Substitutions in a minibinder against a TIGR04076 family protein

The target is a TIGR04076 family protein from the Terrabacteria group.

Target sequence: MSNAGEGGAKPAGGGKPLGAPRGKRPRIRVSCVDQLGACRCHHGHKPGDVFDFDRDRGKMCAMACHVGFPYIDILRYGGTVPGNEPGTAKFCCPEVDTLNVWLAEIVDE

Starting binder sequence: SYEEFEELMFEMDDAQDYVTDLIADGEYDEAIEAVKEFVEENKDKSPQIVFYFLEYIIFFHVVIMGGKNPEFLNRLLSIYEDFRRSN

Computed backbone of the complex, before any changes:
Amino acid sequence: MSNAGEGGAKPAGGGKPLGAPRGKRPRIRVSCVDQLGACRCHHGHKPGDVFDFDRDRGKMCAMACHVGFPYIDILRYGGTVPGNEPGTAKFCCPEVDTLNVWLAEIVDE
Amino acid sequence: SYEEFEELMFEMDDAQDYVTDLIADGEYDEAIEAVKEFVEENKDKSPQIVFYFLEYIIFFHVVIMGGKNPEFLNRLLSIYEDFRRSN
């Protein structure tokens, strides 16, 4: 009864990882801030959606996570993405028919 | 299925998080062991996921961490080449 599996199986992206990060990196918030293109997102994402990149990856489109990883790691290790406020980076989905625009931000909480 | 592929991508992402944290901390031997474990556990599920993973770990070390441990890079490249020749 202490388990949180009311919806059945493990969340998307579940399974046993090799290990967990040791908590030395800042948390990254990823928000959908715009949606371009002729079609709506097949994963149901829309502007206003907000995710914790470390805890909510199973709730985000896997391709958005994949293309976002270099930006996230740049921010995590003290880099700056040209054209962005320090501690932030925008990137977009790789799909031409629906381009969600994502904002990554360092958060301390 | 796409859902199965998506699950493998998330598992790869979790492994990337773990290994990159080790690399950033200079724990290169542990990182290599984790890389080998991921390759062994996933090579029969999806070679493409293993290539994605190895390529990202190499990218992370070279580009994000500045390639500051050449021996570690050589070990990563050896793992990558052995896997490439087998797949």
């Amino acid at each position: 009864m202490s388990n949180a599996g009311e919806g059945g199986a493990k969340p998307a992206g579940g399974g046993k990882p090799l290990g967990a990060p040791r908590g030395k990196r800042p948390r990254i918030r990823v928000s959908c801030v715009d949606q371009l293109g002729a079609c709506r997102c097949h994963h149901g994402h829309k502007p206003g959606d907000v995710f914790d990149f470390d805890r909510d990856r199973g709730k985000m489109c896997a391709m958005a996570c994949h293309v976002g990883f270099p930006y996230i790691d740049i921010l995590r290790y003290g880099g700056t993405v040209p054209g962005n406020e320090p501690g932030t980076a925008k990137f977009c989905c790789p799909e031409v028919d629906t381009l969600n625009v994502w904002l990554a931000e360092i958060v301390d909480e | 299925s796409y859902e199965e592929f998506e699950e493998l991508m998330f598992e790869m992402d979790d492994a990337q998080d773990y290994v990159t944290d080790l690399i950033a901390d200079g724990e290169y031997d542990e990182a290599i062991e984790a890389v080998k474990e991921f390759v062994e556990e996933n090579k029969d599920k999806s070679p493409q996921i293993v290539f994605y993973f190895l390529e990202y770990i190499i990218f992370f070390h070279v580009v994000i961490m500045g390639g500051k441990n050449p021996e570690f890079l050589n070990r990563l490249l050896s793992i990558y080449e052995d896997f490439r020749r087998s797949n």

Nothing here was measured: all structures and effects on binding are computed predictions.

The first design makes the substitution D25W in helix 1 of the binder, where the aspartate has no steady contact with the target. The variant is predicted to bind about as well as the starting sequence, which remains the baseline, the best design so far. The tryptophan rests against target G23, but binder Y18 loses target A20 and binder E37 loses target L18, so the gain and losses may cancel.

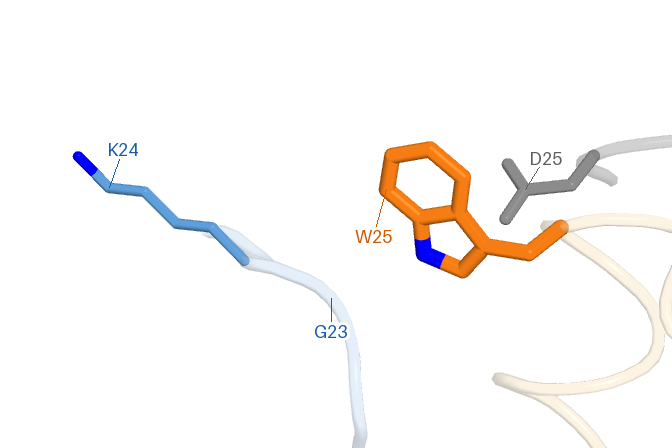
Binder D25W beside target G23 and K24, with the old side chain in gray, the new one in orange and target residues in blue. Here and below, any dashes link polar atoms that lie close in one sampled model; some don't hold up in repeat predictions, and the text doesn't count them.

The substitution E30F replaces a helix 2 glutamate that forms a salt bridge with target R22. The predicted change in binding is negligible, and the baseline stands. The phenylalanine finds no lasting partner, and the binder shifts, giving up some packing against target G19, A20 and P21. The salt bridge apparently contributes little, as is common for ion pairs exposed to water.

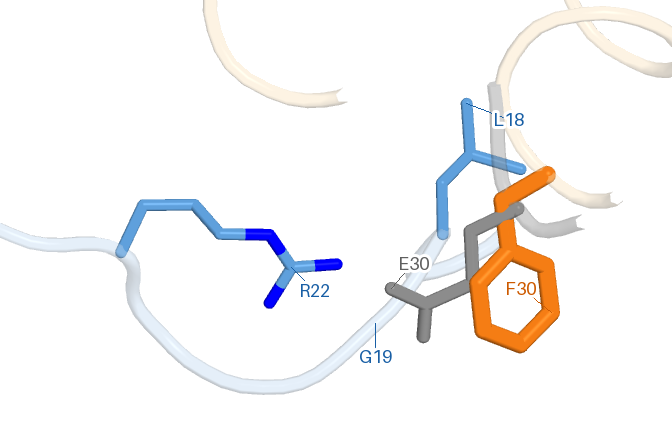
Binder E30F with target L18, G19 and R22.

D17G removes the side chain of a helix 1 aspartate that forms salt bridges with target R25, R57 and R76. This residue also makes a backbone hydrogen bond with target R25, touches target P21 and F69, and lies near the like charge of target D54. With D17G, the modelled hold on the target loosens, and no reliable binding position emerges. Glycine leaves the arginines without their acidic partner, and its flexibility may also destabilize the helix.

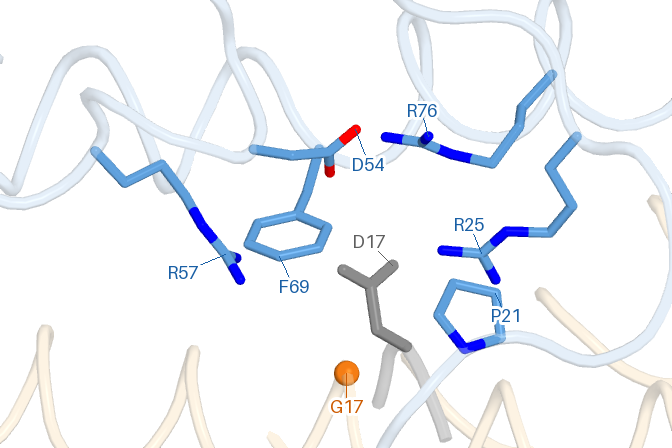
Binder D17G among target R25, D54, R57 and R76.

In helix 3, Y56Q replaces a tyrosine that lies against target F69 and P70 and hydrogen bonds to target D73 and the backbone of F69. This substitution is predicted to reduce binding sharply. The variant cannot be placed with confidence, so the reason must be inferred from the baseline. Glutamine can form hydrogen bonds, but it probably cannot replace a rigid ring that covers a nonpolar surface while positioning a hydroxyl group.

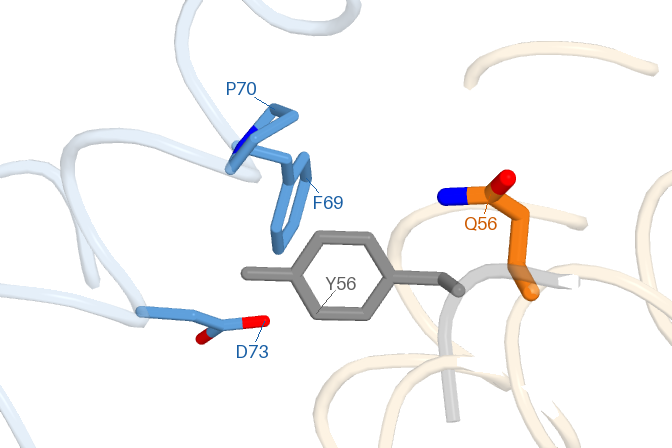
Binder Y56Q with target F69, P70 and D73.

One turn farther along, F60Q exchanges a phenylalanine that packs against target D73 and Y77. In predicted binding, this variant is much the same as the baseline, and F60 is retained. The glutamine only grazes those two residues, and the binder settles differently, with its D13 hydrogen bonding to target H66 and its Q16 meeting target F69. These gains may offset the missing ring and some lost packing on target G19, A20 and P21.

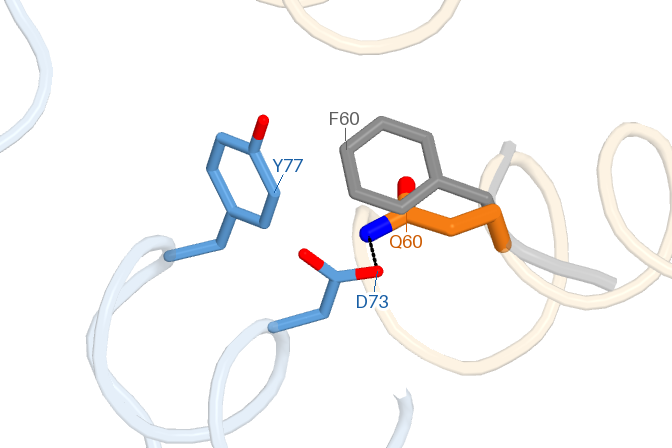
Binder F60Q with target D73 and Y77, the old binder superimposed on the new pose.

The next design combines E33D and Y52W. Binder E33, in helix 2, has no consistent target contact, while Y52, in helix 3, rests on target H66. The computed effect is an increase in binding, and both substitutions enter the baseline. D33 remains out of contact, W52 keeps the packing on the histidine, and binder Q16 gains a contact with target F69. The broader indole ring may cover the histidine better, but neither substitution is tested alone, so the credit cannot be assigned.

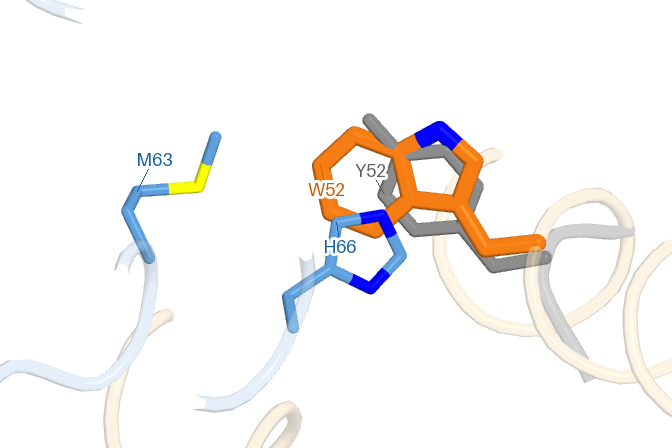
Binder Y52W with target M63 and H66.

F60Y adds a hydroxyl group to the helix 3 ring that lies against target D73 and Y77. With this substitution, the binder's predicted grip loosens greatly, and the complex has no dependable arrangement. Since glutamine was tolerated here, polarity alone is an unlikely cause. More plausibly, the rigid ring pushes its hydroxyl into a spot with too little room or no hydrogen bond partner, whereas a flexible glutamine can turn aside.

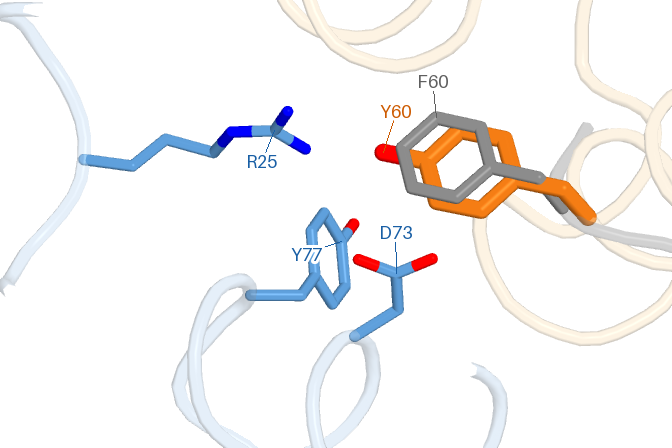
Binder F60Y with target R25, D73 and Y77.

D13W replaces a helix 1 aspartate that touches target R57 and F69 in the baseline. The substitution is expected to reduce binding. The tryptophan spreads over target R57, A62, C65, H66 and F69 and makes a backbone hydrogen bond with R57, but the binder moves: its M9 leaves target M63, and its Q16 and D17 leave target F69. The indole seems to fit only at the expense of its neighbors.

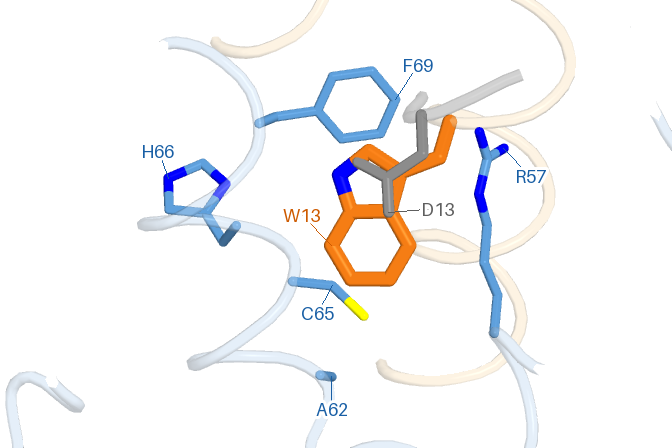
Binder D13W with target R57, A62, C65, H66 and F69.

D17Y puts an aromatic ring in place of the helix 1 aspartate that pairs with target R25, R57 and R76. This variant is a weaker binder than the baseline in the prediction. The tyrosine packs against target F53, D54, R57 and R76 and hydrogen bonds to D54. In the shifted complex, binder T20 and D21 trade their hydrogen bonds with target R25 and R22 for bonds to target Y77, and binder D25 pairs with target R25. These new interactions apparently do not repay the loss of a charge amid the arginines.

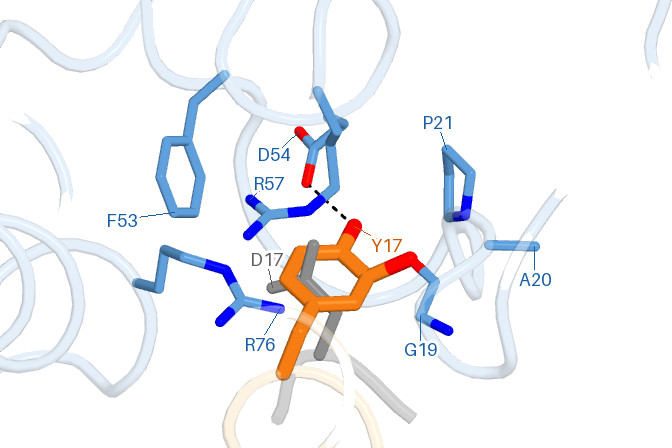
Binder D17Y with target F53, D54, R57 and R76.

D21E lengthens a helix 1 aspartate that touches target P21 and R22 and hydrogen bonds to the backbone of target R22 and G23. Essentially no change in binding is computed, and the baseline keeps D21. The glutamate lies against target R25 instead, the binder shifts, and its E37 loses target L18. The original hydrogen bonds to this loop therefore seem replaceable.

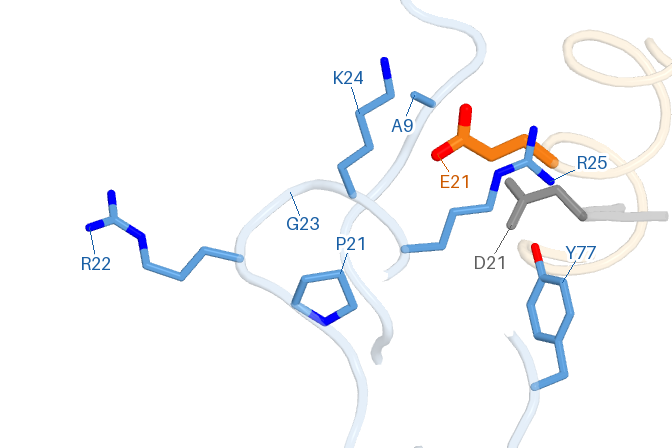
Binder D21E with target P21, R22, G23 and R25.

D17K reverses the charge of the helix 1 residue that bridges target R25, R57 and R76. With lysine here, the modelled hold on the target becomes far looser, and the binder's placement is uncertain. Although lysine could in principle pair with target D54, repulsion from the arginines probably dominates. This would explain why reversing the charge costs more than removing it with glycine or tyrosine.

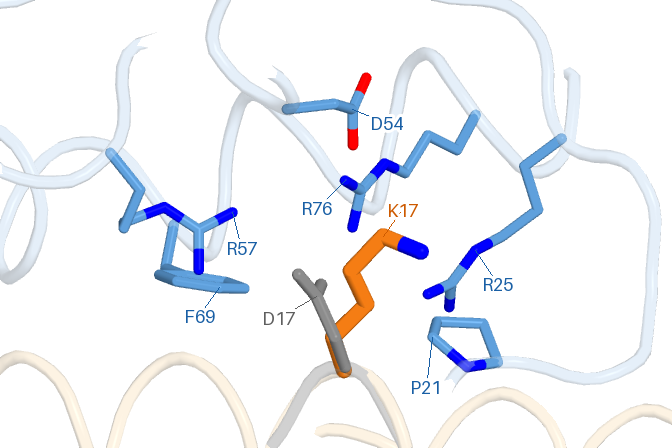
Binder D17K, overlaid on the earlier design's pose, with target R25, D54, R57 and R76.

Another design pairs D13P with D25E, both in helix 1. Binder D13 touches target R57 and F69, while D25 has no regular partner. Together the substitutions reduce predicted binding. The proline contacts target R57, C65 and F69, with a backbone hydrogen bond to R57, and the glutamate just brushes target G23. The binder shifts, and its E6, Y18 and E37 lose target A62, G19 and L18, respectively. Proline lacks the amide hydrogen that a helix uses and may distort this one, though its effect cannot be separated from that of D25E.

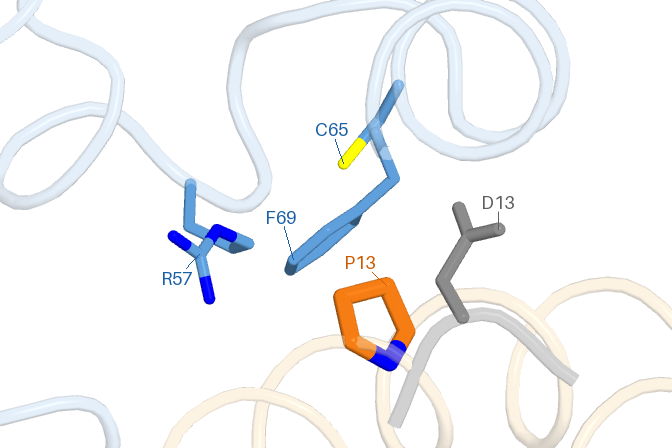
Binder D13P with target R57, C65 and F69.

Near the start of helix 1, E6D shortens a glutamate that hydrogen bonds to target H43 and rests on target A62. The variant is predicted to be a weaker binder than the baseline. Aspartate keeps the charge and the alanine contact but loses the hydrogen bond. Being shorter by one methylene group, it probably cannot reach the histidine.

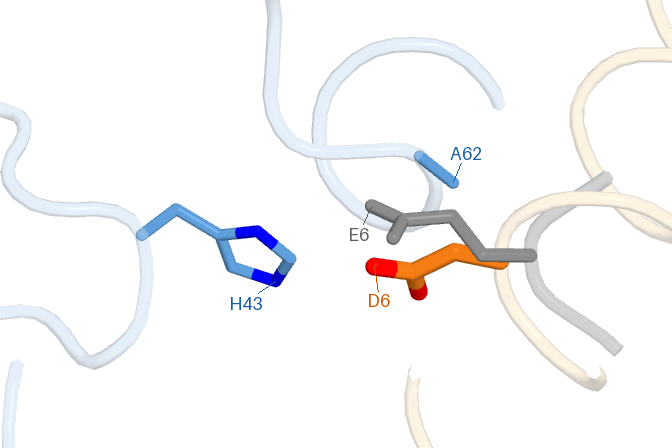
Binder E6D with target H43 and A62.

Y18Q and F59V together replace two aromatic residues. Binder Y18, in helix 1, lies along target L18, G19 and A20, and binder F59, in helix 3, covers target P70. The predicted change is a decrease in binding. Neither new side chain stays in contact with the target, and binder E37 also loses target L18. Lost packing is the likely cause, although either substitution could account for most of it.

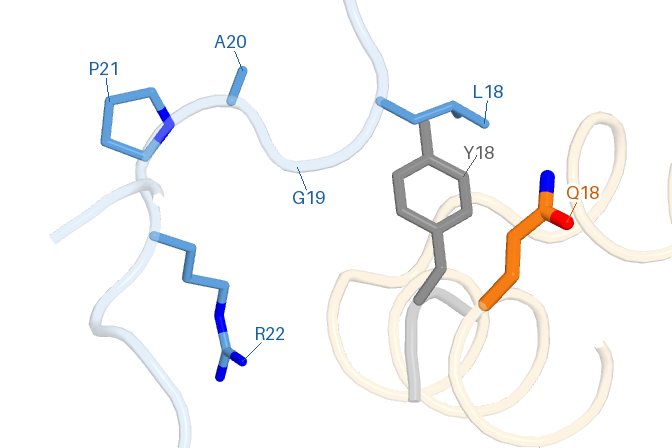
Binder Y18Q beside the target loop from L18 to R22.

In helix 2, E37R reverses the charge of a glutamate that packs against target L18. With this substitution, the computed hold on the target tightens, and the design becomes the baseline. The arginine still touches the leucine and now lies near target K16, a like charge that would ordinarily be unfavorable. The contacts do not explain the improvement.

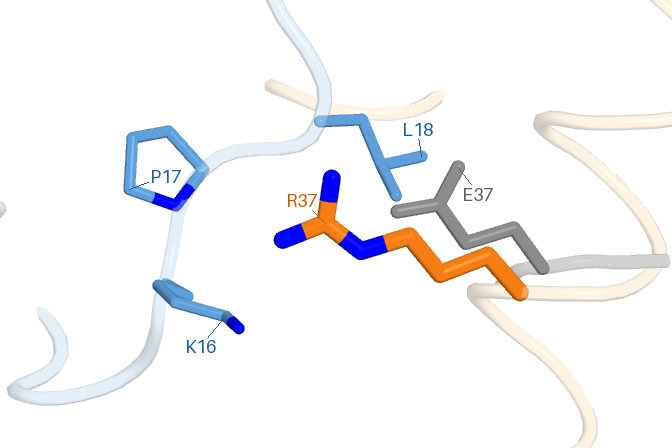
Binder E37R with target K16, P17 and L18.

D13F places a phenyl ring at the helix 1 position where aspartate touches target R57 and F69. The substitution boosts predicted binding and is carried forward. The phenylalanine reaches target R57, A62, C65, H66 and F69, just as tryptophan did, but without displacing the binder or costing contacts elsewhere. This patch appears to suit a ring large enough to fill it yet small enough to leave the helix in place.

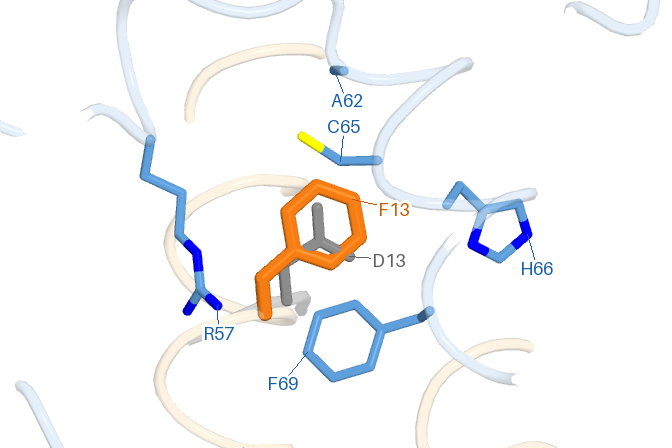
Binder D13F with target R57, A62, C65, H66 and F69.

E7A and L22M both alter helix 1, where E7 touches target G13 and L22 makes only glancing contact with target R22. The variant is about equal to the baseline in predicted binding, and neither substitution is kept. Neither new residue holds a target contact, and binder Y18 and D21 lose their packing on target A20 and P21. These peripheral contacts seem to matter little.

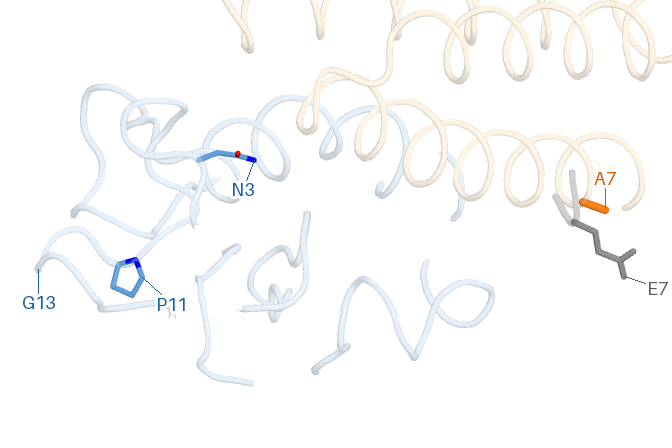
Binder E7A with target N3, P11 and G13.

The best design overall carries D13F, E33D, E37R and Y52W. It is predicted to bind far better than the starting sequence, and its interface is modelled with confidence.

Final binder sequence: SYEEFEELMFEMFDAQDYVTDLIADGEYDEAIDAVKRFVEENKDKSPQIVFWFLEYIIFFHVVIMGGKNPEFLNRLLSIYEDFRRSN

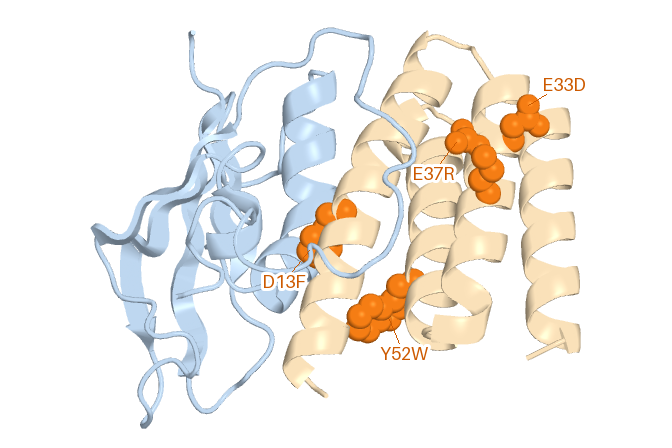
The whole final complex, with the target in pale blue, the binder in pale orange and the side chains that differ from the start as orange spheres.

Against this target, the predictions favor an interface carried by binder helices 1 and 3. On helix 1, they favor aspartate at position 17 to meet target R25, R57 and R76, phenylalanine at 13 to fill the patch around target C65 and F69, and glutamate at 6 to reach target H43. On helix 3, they favor tyrosine at 56, which both packs and hydrogen bonds around target F69, P70 and D73. Tryptophan at 52 and the aromatic rings at 18 and 59 are supported only by paired substitutions, and arginine at 37 is favored for no evident structural reason.

The predictions argue against removing or reversing the charge at binder position 17, shortening the side chain at 6, and placing glutamine at 56. They also disfavor rings that may overfill their sites, namely tryptophan at 13 and tyrosine at 60, where phenylalanine or glutamine serves. Proline at 13 is probably best avoided too. Binder positions 7, 21, 22, 25 and 30, near the target's N-terminal loop, tolerate the substitutions tried with little change in predicted binding.